# Nanobody variants against ribonuclease P protein component 1

The target is ribonuclease P protein component 1, a subunit of the enzyme that trims precursor tRNAs. Its site spans helices, strands and loops, mixing many charged side chains with a few hydrophobic ones. Every structure here is predicted, and every change in binding is a model's estimate rather than a measurement.

Target sequence: MNKDKIIEFLRGEFIGEKVEIIDSTNRDLINIKGRIIDETKNMFELETDKGIKKVQKKICKFKFLNEKIIIDGKIINYRPEDRLIKKFKDW

Starting nanobody: QLQLVESGGGLVQAGGSMRLSCAASGTSSITATGWHRQAPGKQRELVAKIMGDHPTYDDSVKGRFTISRDNTKNTVYLQMNSLKVEDTAVYYCAARPESNGRQLYWGQGTQVTVSS

A model of the two together, with the target as the first chain:
């Protein structure tokens, strides 16, 4: 995925995406898999096989399973409406 | 307010094709649009989304489904080929308007039934 396509993905809608947490400062979050069902500036809500889990974006690295890319949660720590129009020039 | 209306669903035999449409009204532009589906007894899942010219697909539909957008008609399409019984679901479009992306808006859904 080239840089322009990654930027379009980062601006896109995350609701419904399947992710795995592959790294986190909270070790209890590592390896959690789920579907994003809600998003705020700081958090994803993930629907997992063990229930709904709220996780902080900025402490996690997410593997987006369909796109097969890894995103540091710090770079997407924006409200959905702000992220949709974000330029991502300085990140 | 953004309104989304899906159309194009119905009954189709396995191996067949169907095209869904999602017409948006109440705003002049939408920047993130996707299709989701919900089969009986299952949770709603993402099928495909498009941002700019970049489509993203669930692995279960890659190579069979194509999402596209016609900005002149403010309409998003889902072309579904090589349909399987497992694709049977209510298909919903979802979008965030460019002017106010705080709310994700959903259509009422269109039924797709794939018979063997």
């Amino acid at each position: 995925m080239n840089k322009d396509k990654i930027i379009e993905f980062l601006r896109g809608e995350f609701i419904g995406e399947k992710v795995e947490i592959i790294d986190s400062t909270n070790r209890d979050l590592i390896n959690i898999k789920g579907r994003i069902i809600d998003e705020t500036k700081n958090m994803f809500e993930l629907e997992t096989d063990k229930g709904i889990k709220k996780v902080q974006k900025k402490i996690c690295k997410f593997k987006f399973l369909n796109e097969k890319i890894i995103i540091d949660g710090k770079i997407i720590n924006y409200r959905p409406e702000d992220r949709l129009i974000k330029k991502f020039k300085d990140w | 307010q953004l309104q989304l209306v899906e159309s194009g669903g119905g009954l189709v035999q396995a191996g067949g094709s169907m095209r869904l449409s999602c017409a948006a009204s109440g705003t002049s532009s939408i920047t993130a649009t996707g299709w989701h589906r919900q089969a009986p007894g299952k949770q709603r899942e993402l099928v495909a989304k498009i941002m700019g010219d970049h489509p993203t697909y669930d692995d279960s539909v890659k190579g069979r489904f194509t999402i596209s957008r016609d900005n002149t008609k403010n309409t998003v399409y889902l072309q579904m080929n090589s349909l399987k019984v497992e694709d049977t679901a209510v298909y919903y479009c979802a979008a965030r308007p460019e002017s106010n992306g705080r709310q994700l808006y959903w259509g009422q859904g269109t039924q797709v039934t794939v018979s063997s």

Residues are numbered sequentially along each chain, not by an antibody scheme, and belong to the nanobody unless marked as the target's. Each design is made from and compared with the reference, the best design so far, beginning with the starting nanobody.

## Around the three CDRs

Problem: What does the CDR2 swap K49->Y do?

Solution: The design ranks worse, so K49 stays. The lysine lies against target F9, hydrogen-bonds to the backbone of target E13 and forms a salt bridge with target E17. The variant cannot be placed reliably, but losing a positive charge beside this glutamate is a likely cost.

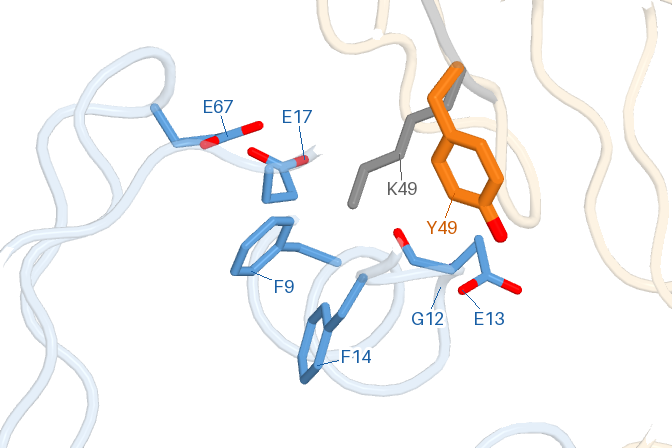
K49->Y laid onto the reference pose, with the old side chain gray, the new one orange and target residues, including F9, E13 and E17, blue. In every panel, a dashed line is a polar contact in that particular model; the text goes by what most predictions agree on, which may be fewer bonds.

Problem: How does G101->Y in CDR3 fare?

Solution: Computed binding is about unchanged, and the reference stands. Glycine only grazes target P80, E81 and L84. Tyrosine rests against the latter two, and the contacts do not explain why this brings no gain.

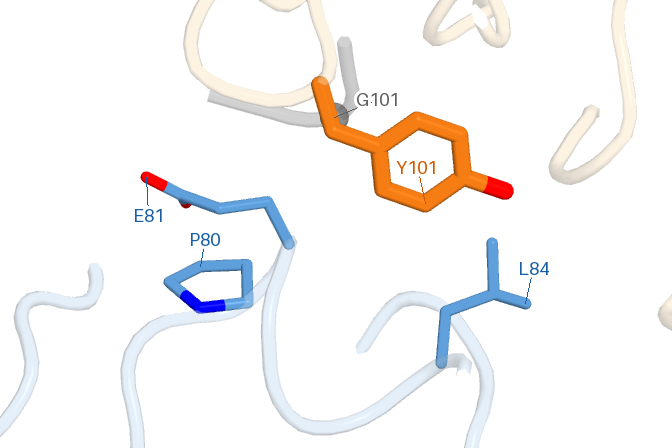
G101->Y beside target P80, E81 and L84.

Problem: What follows from G52->Y in CDR2?

Solution: This design is expected to be a weaker binder and is dropped. G52 makes only glancing contact with target E8, and the tyrosine's placement is uncertain. The loop may need glycine's small size or backbone freedom.

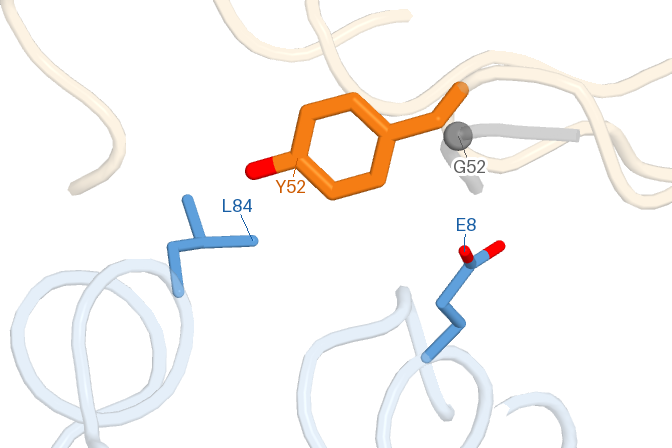
G52->Y with target E8 and L84.

Problem: How does D58->T, further along CDR2, compare?

Solution: Computed binding goes down, so D58 is kept. Aspartate forms a salt bridge with target K18 and both touches and hydrogen-bonds to target N66. No dependable structure emerges for threonine, but a neutral side chain cannot supply that charge pair, which probably matters.

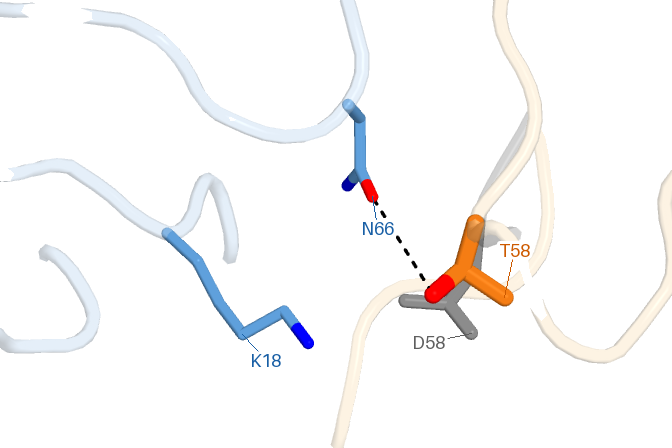
D58->T with target K18 and N66.

Problem: What happens with G52->D + D58->A, both in CDR2?

Solution: The pair ranks worse and is discarded. Its binding geometry is uncertain. Alanine gives up the charge that pairs with target K18, while the new aspartate could repel target E8 or strain the loop. Either swap could be responsible.

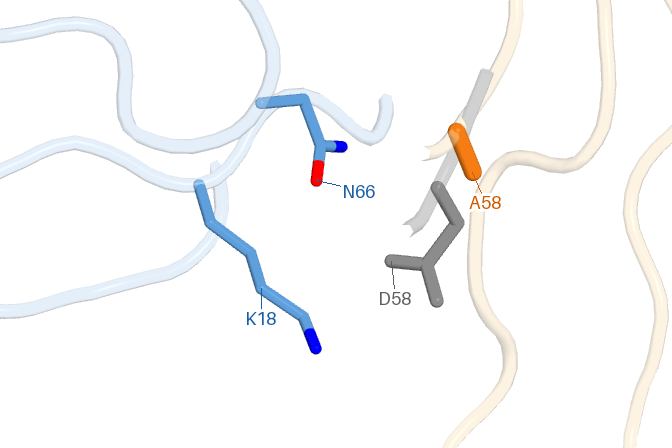
D58->A with target K18 and N66.

Problem: What about A32->Y + G52->S, in CDR1 and CDR2?

Solution: A weaker binder is expected, and neither swap is kept. A32 just brushes target E13 and L84, as G52 does target E8, and neither replacement can be located with confidence. Every design so far that replaces G52 loses ground, which suggests a need for glycine, though tyrosine's bulk may also hurt.

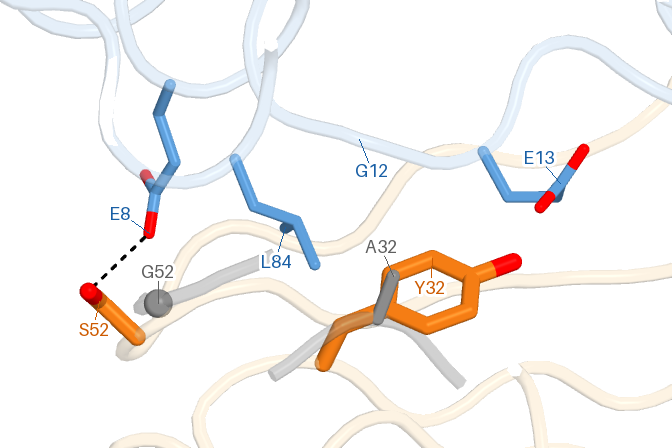
A32->Y + G52->S near target E8, G12, E13 and L84.

Problem: Where does the CDR3 swap L104->Y rank?

Solution: It ranks worse, leaving leucine in place. L104 sits against target E13 and I15, whereas the variant has no trustworthy placement. This loop surface may suit a compact aliphatic group better than a long, polar-tipped ring.

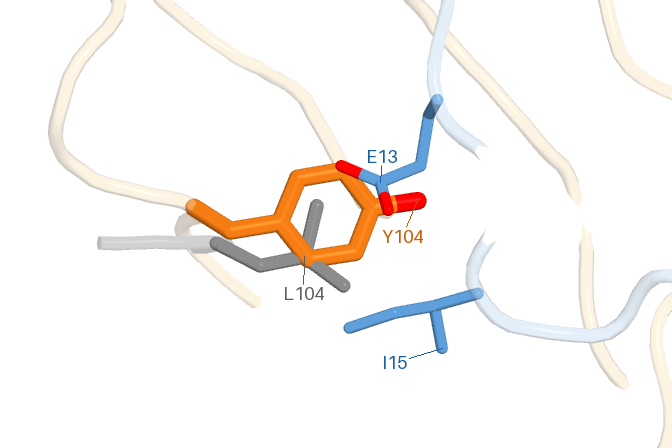
L104->Y beside target E13 and I15.

## CDR2 and CDR3 beside the target's helices

Problem: What does G101->L in CDR3 do?

Solution: Computed binding goes up, and this design becomes the reference. Leucine leans on target E81, which glycine hardly reaches, and framework D59 gains contact with target N66. Leucine plausibly covers the glutamate's nonpolar stem. Since tyrosine brings no gain here, shape seems to count for more than bulk.

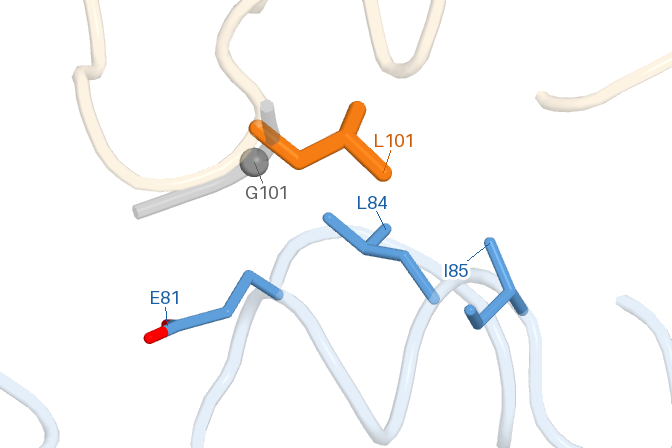
G101->L with target E81, L84 and I85.

Problem: How does M51->H + L101->Y, in CDR2 and CDR3, compare?

Solution: It ranks worse and is set aside. In this reference M51 meets target R11, G12 and L84; histidine keeps the first two but loses the leucine. Y101 touches target E81, as L101 does. Tyrosine at 101 earlier only matched glycine, so giving up L101 may explain the drop without any harm from histidine.

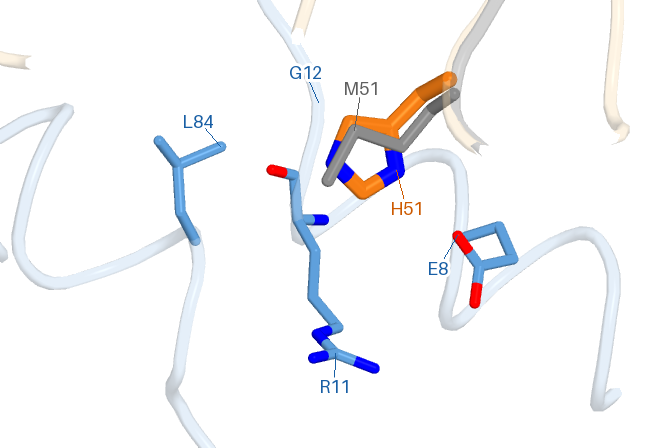
M51->H among target E8, R11, G12 and L84.

Problem: What is the effect of H54->Y in CDR2?

Solution: The design is expected to be a much stronger binder and becomes the reference, carrying Y54 and L101. Histidine lies along target K5 and E8. Tyrosine keeps both and reaches target M1, although D59 stops packing against target N66. The larger ring probably covers the start of the target's first helix more fully.

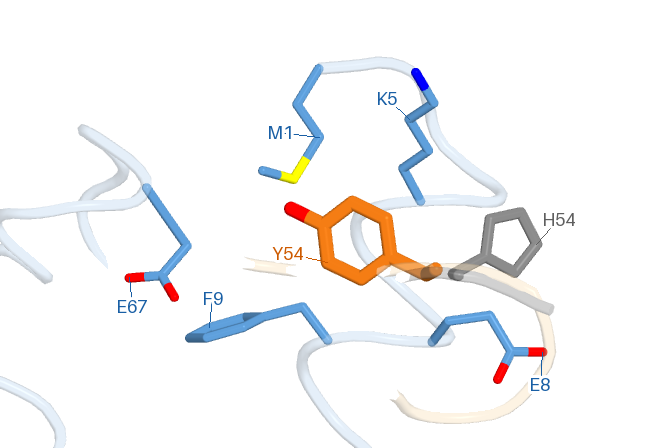
H54->Y near target M1, K5, E8 and F9.

Problem: How does M51->D + R96->N, in CDR2 and CDR3, fare?

Solution: Computed binding goes down sharply, and the reference holds. M51 rests on target R11 and G12, and R96 forms a salt bridge with target E13. The variant's pose is unreliable, but removing a positive charge and adding a negative one probably suits this glutamate-rich patch poorly. The two effects cannot be separated.

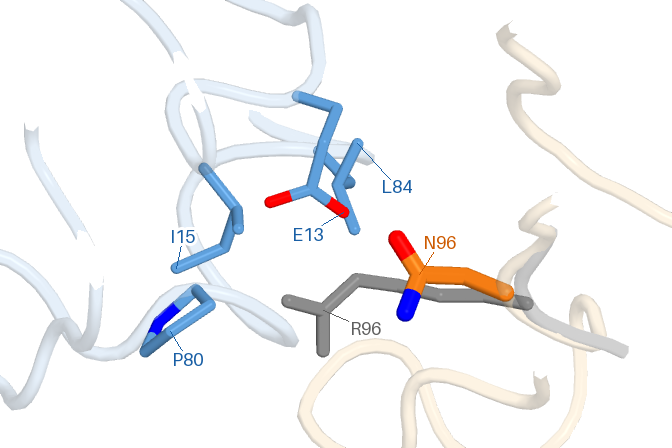
R96->N laid onto the reference pose, with target E13, I15, P80 and L84.

Problem: What comes of M51->Y + L101->F in the same two loops?

Solution: The design ranks far worse and is not carried forward. Y51 keeps methionine's partners, target R11 and G12, adds target E8 and L84, and hydrogen-bonds to the backbone of the latter. F101 keeps target E81 and also reaches target L84. These added contacts do not explain the loss, though two rings beside one leucine may crowd each other.

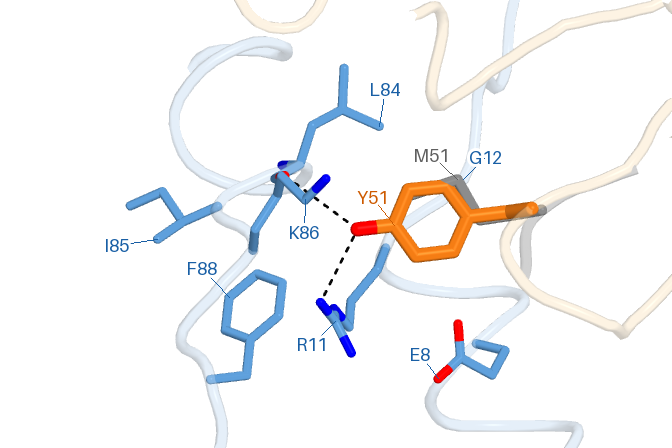
M51->Y with nearby target residues, including E8, R11, G12 and L84.

Problem: What does Y54->F in CDR2 change?

Solution: The design ranks about level, so Y54 remains. Phenylalanine keeps target M1, K5 and E8 and adds target F9, while framework R44 gains a backbone hydrogen bond to target R35. The ring, rather than the hydroxyl, appears to provide the benefit at 54.

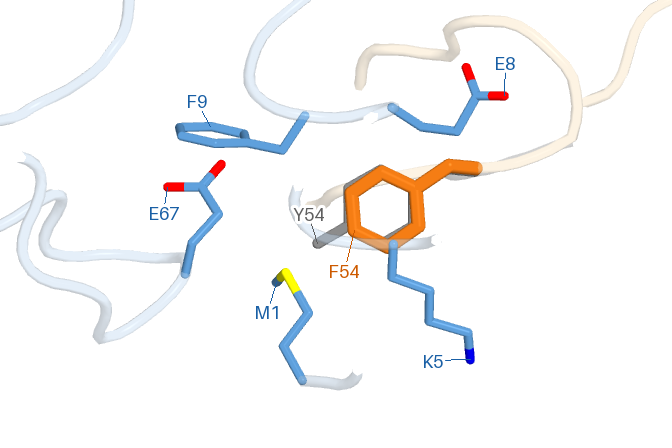
Y54->F near target M1, K5, E8 and F9.

## The CDR1 and CDR2 face

Problem: Where does A32->K + M51->Y, in CDR1 and CDR2, rank?

Solution: It ranks better and becomes the reference, retaining Y54 and L101. Where alanine scarcely reaches the target, lysine hydrogen-bonds to the backbones of target R11 and L84 and lies against that leucine. Y51 leaves methionine's spot on target R11 and G12 for target K5, E8, F9 and E67. T56 gains a hydrogen bond to target E67 and R96 touches target L84, while D58 and D59 lose their hydrogen bonds to target N66.

Lysine's long chain suits reaching backbone carbonyls, and it may steer Y51 away from the spot the ring takes alongside F101. Neither swap is tested alone, so the credit belongs to the pair.

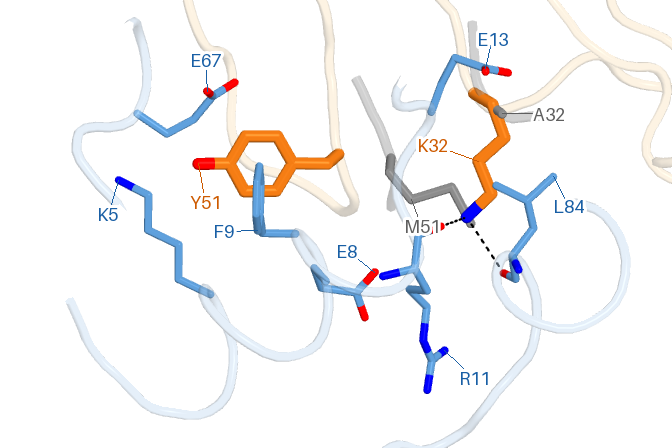
A32->K + M51->Y among target K5, E8, F9, R11, E67 and L84.

Problem: What happens with K32->V + Y57->S, in CDR1 and CDR2?

Solution: Computed binding goes down, and both swaps are dropped. Valine touches target E13 and L84 but cannot make lysine's hydrogen bonds. Position 57 only skims target N66 before and after. Y51 and T56 lose hold of target E67, while D58 and D59 regain their bonds to target N66. Losing the lysine is a plausible cause, though Y57 might help support CDR2.

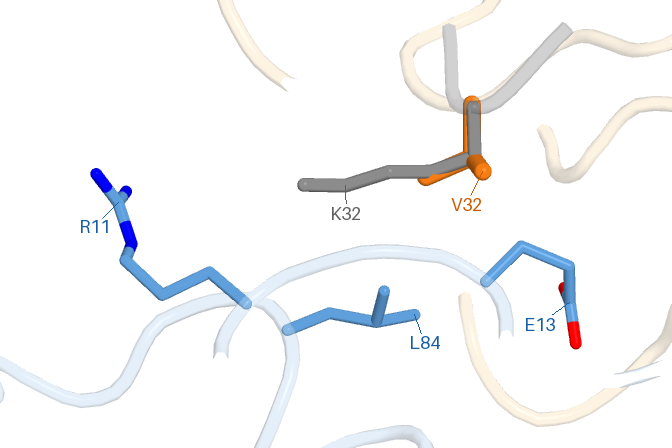
K32->V with target R11, E13 and L84.

Problem: How does Y54->F + P55->I in CDR2 compare?

Solution: A much weaker binder is expected, so the reference stays. Here Y54 rests on target K5 and E8; F54 instead meets target M1, E8 and F9, with its backbone hydrogen-bonded to that glutamate. Y51 loses target K5, F9 and E67 and bonds to target R11, while D59 regains a backbone bond to target N66. Neither residue at 55 has a lasting target contact. Because Y54->F alone is neutral in an earlier reference, the likelier cause is losing a proline that shapes the loop.

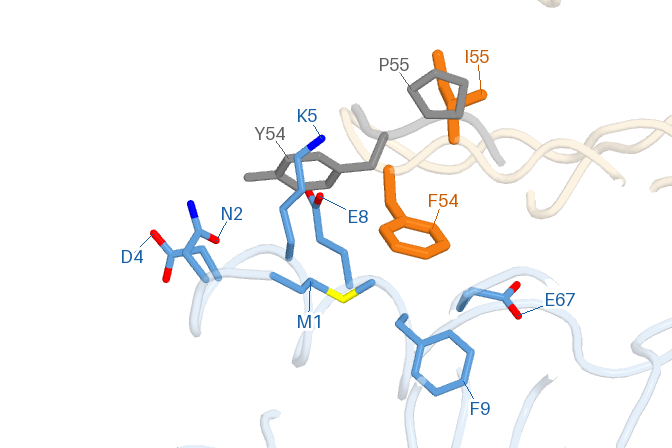
Y54->F + P55->I near target M1, K5, E8, F9 and E67.

## The interface as a whole

The best design overall carries A32->K + M51->Y + H54->Y + G101->L. It ranks far better than the start, and its interface is predicted with confidence.

Final nanobody: QLQLVESGGGLVQAGGSMRLSCAASGTSSITKTGWHRQAPGKQRELVAKIYGDYPTYDDSVKGRFTISRDNTKNTVYLQMNSLKVEDTAVYYCAARPESNLRQLYWGQGTQVTVSS

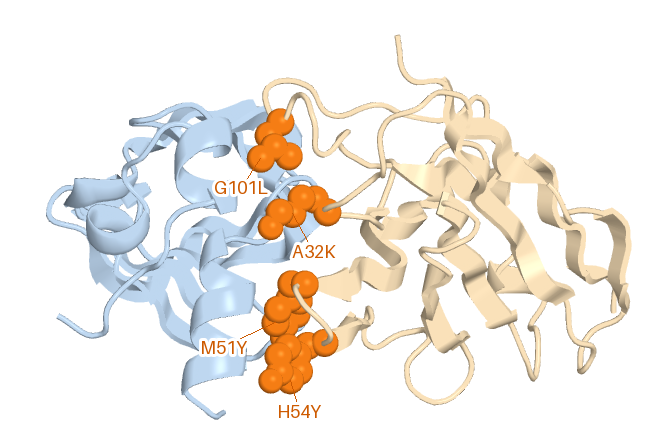
The final complex, with the target pale blue, the nanobody pale orange and side chains that differ from the start as orange spheres.

The predictions favor a six-membered aromatic ring at 54 against target K5 and E8, and leucine at 101 beside target E81 and L84. They favor K32 and Y51 together, the lysine bonding to target backbone and the tyrosine spanning the first helix and target E67. Matched charges underlie these contacts: K49 with target E17, R96 with target E13, D58 with target K18 and D59 with target K68.

They also favor keeping L104 and G52, and probably P55. They argue against removing the charges at 49 or 58, making 51 and 96 more negative together, and pairing aromatic rings at 51 and 101, where extra contacts bring no gain in computed binding.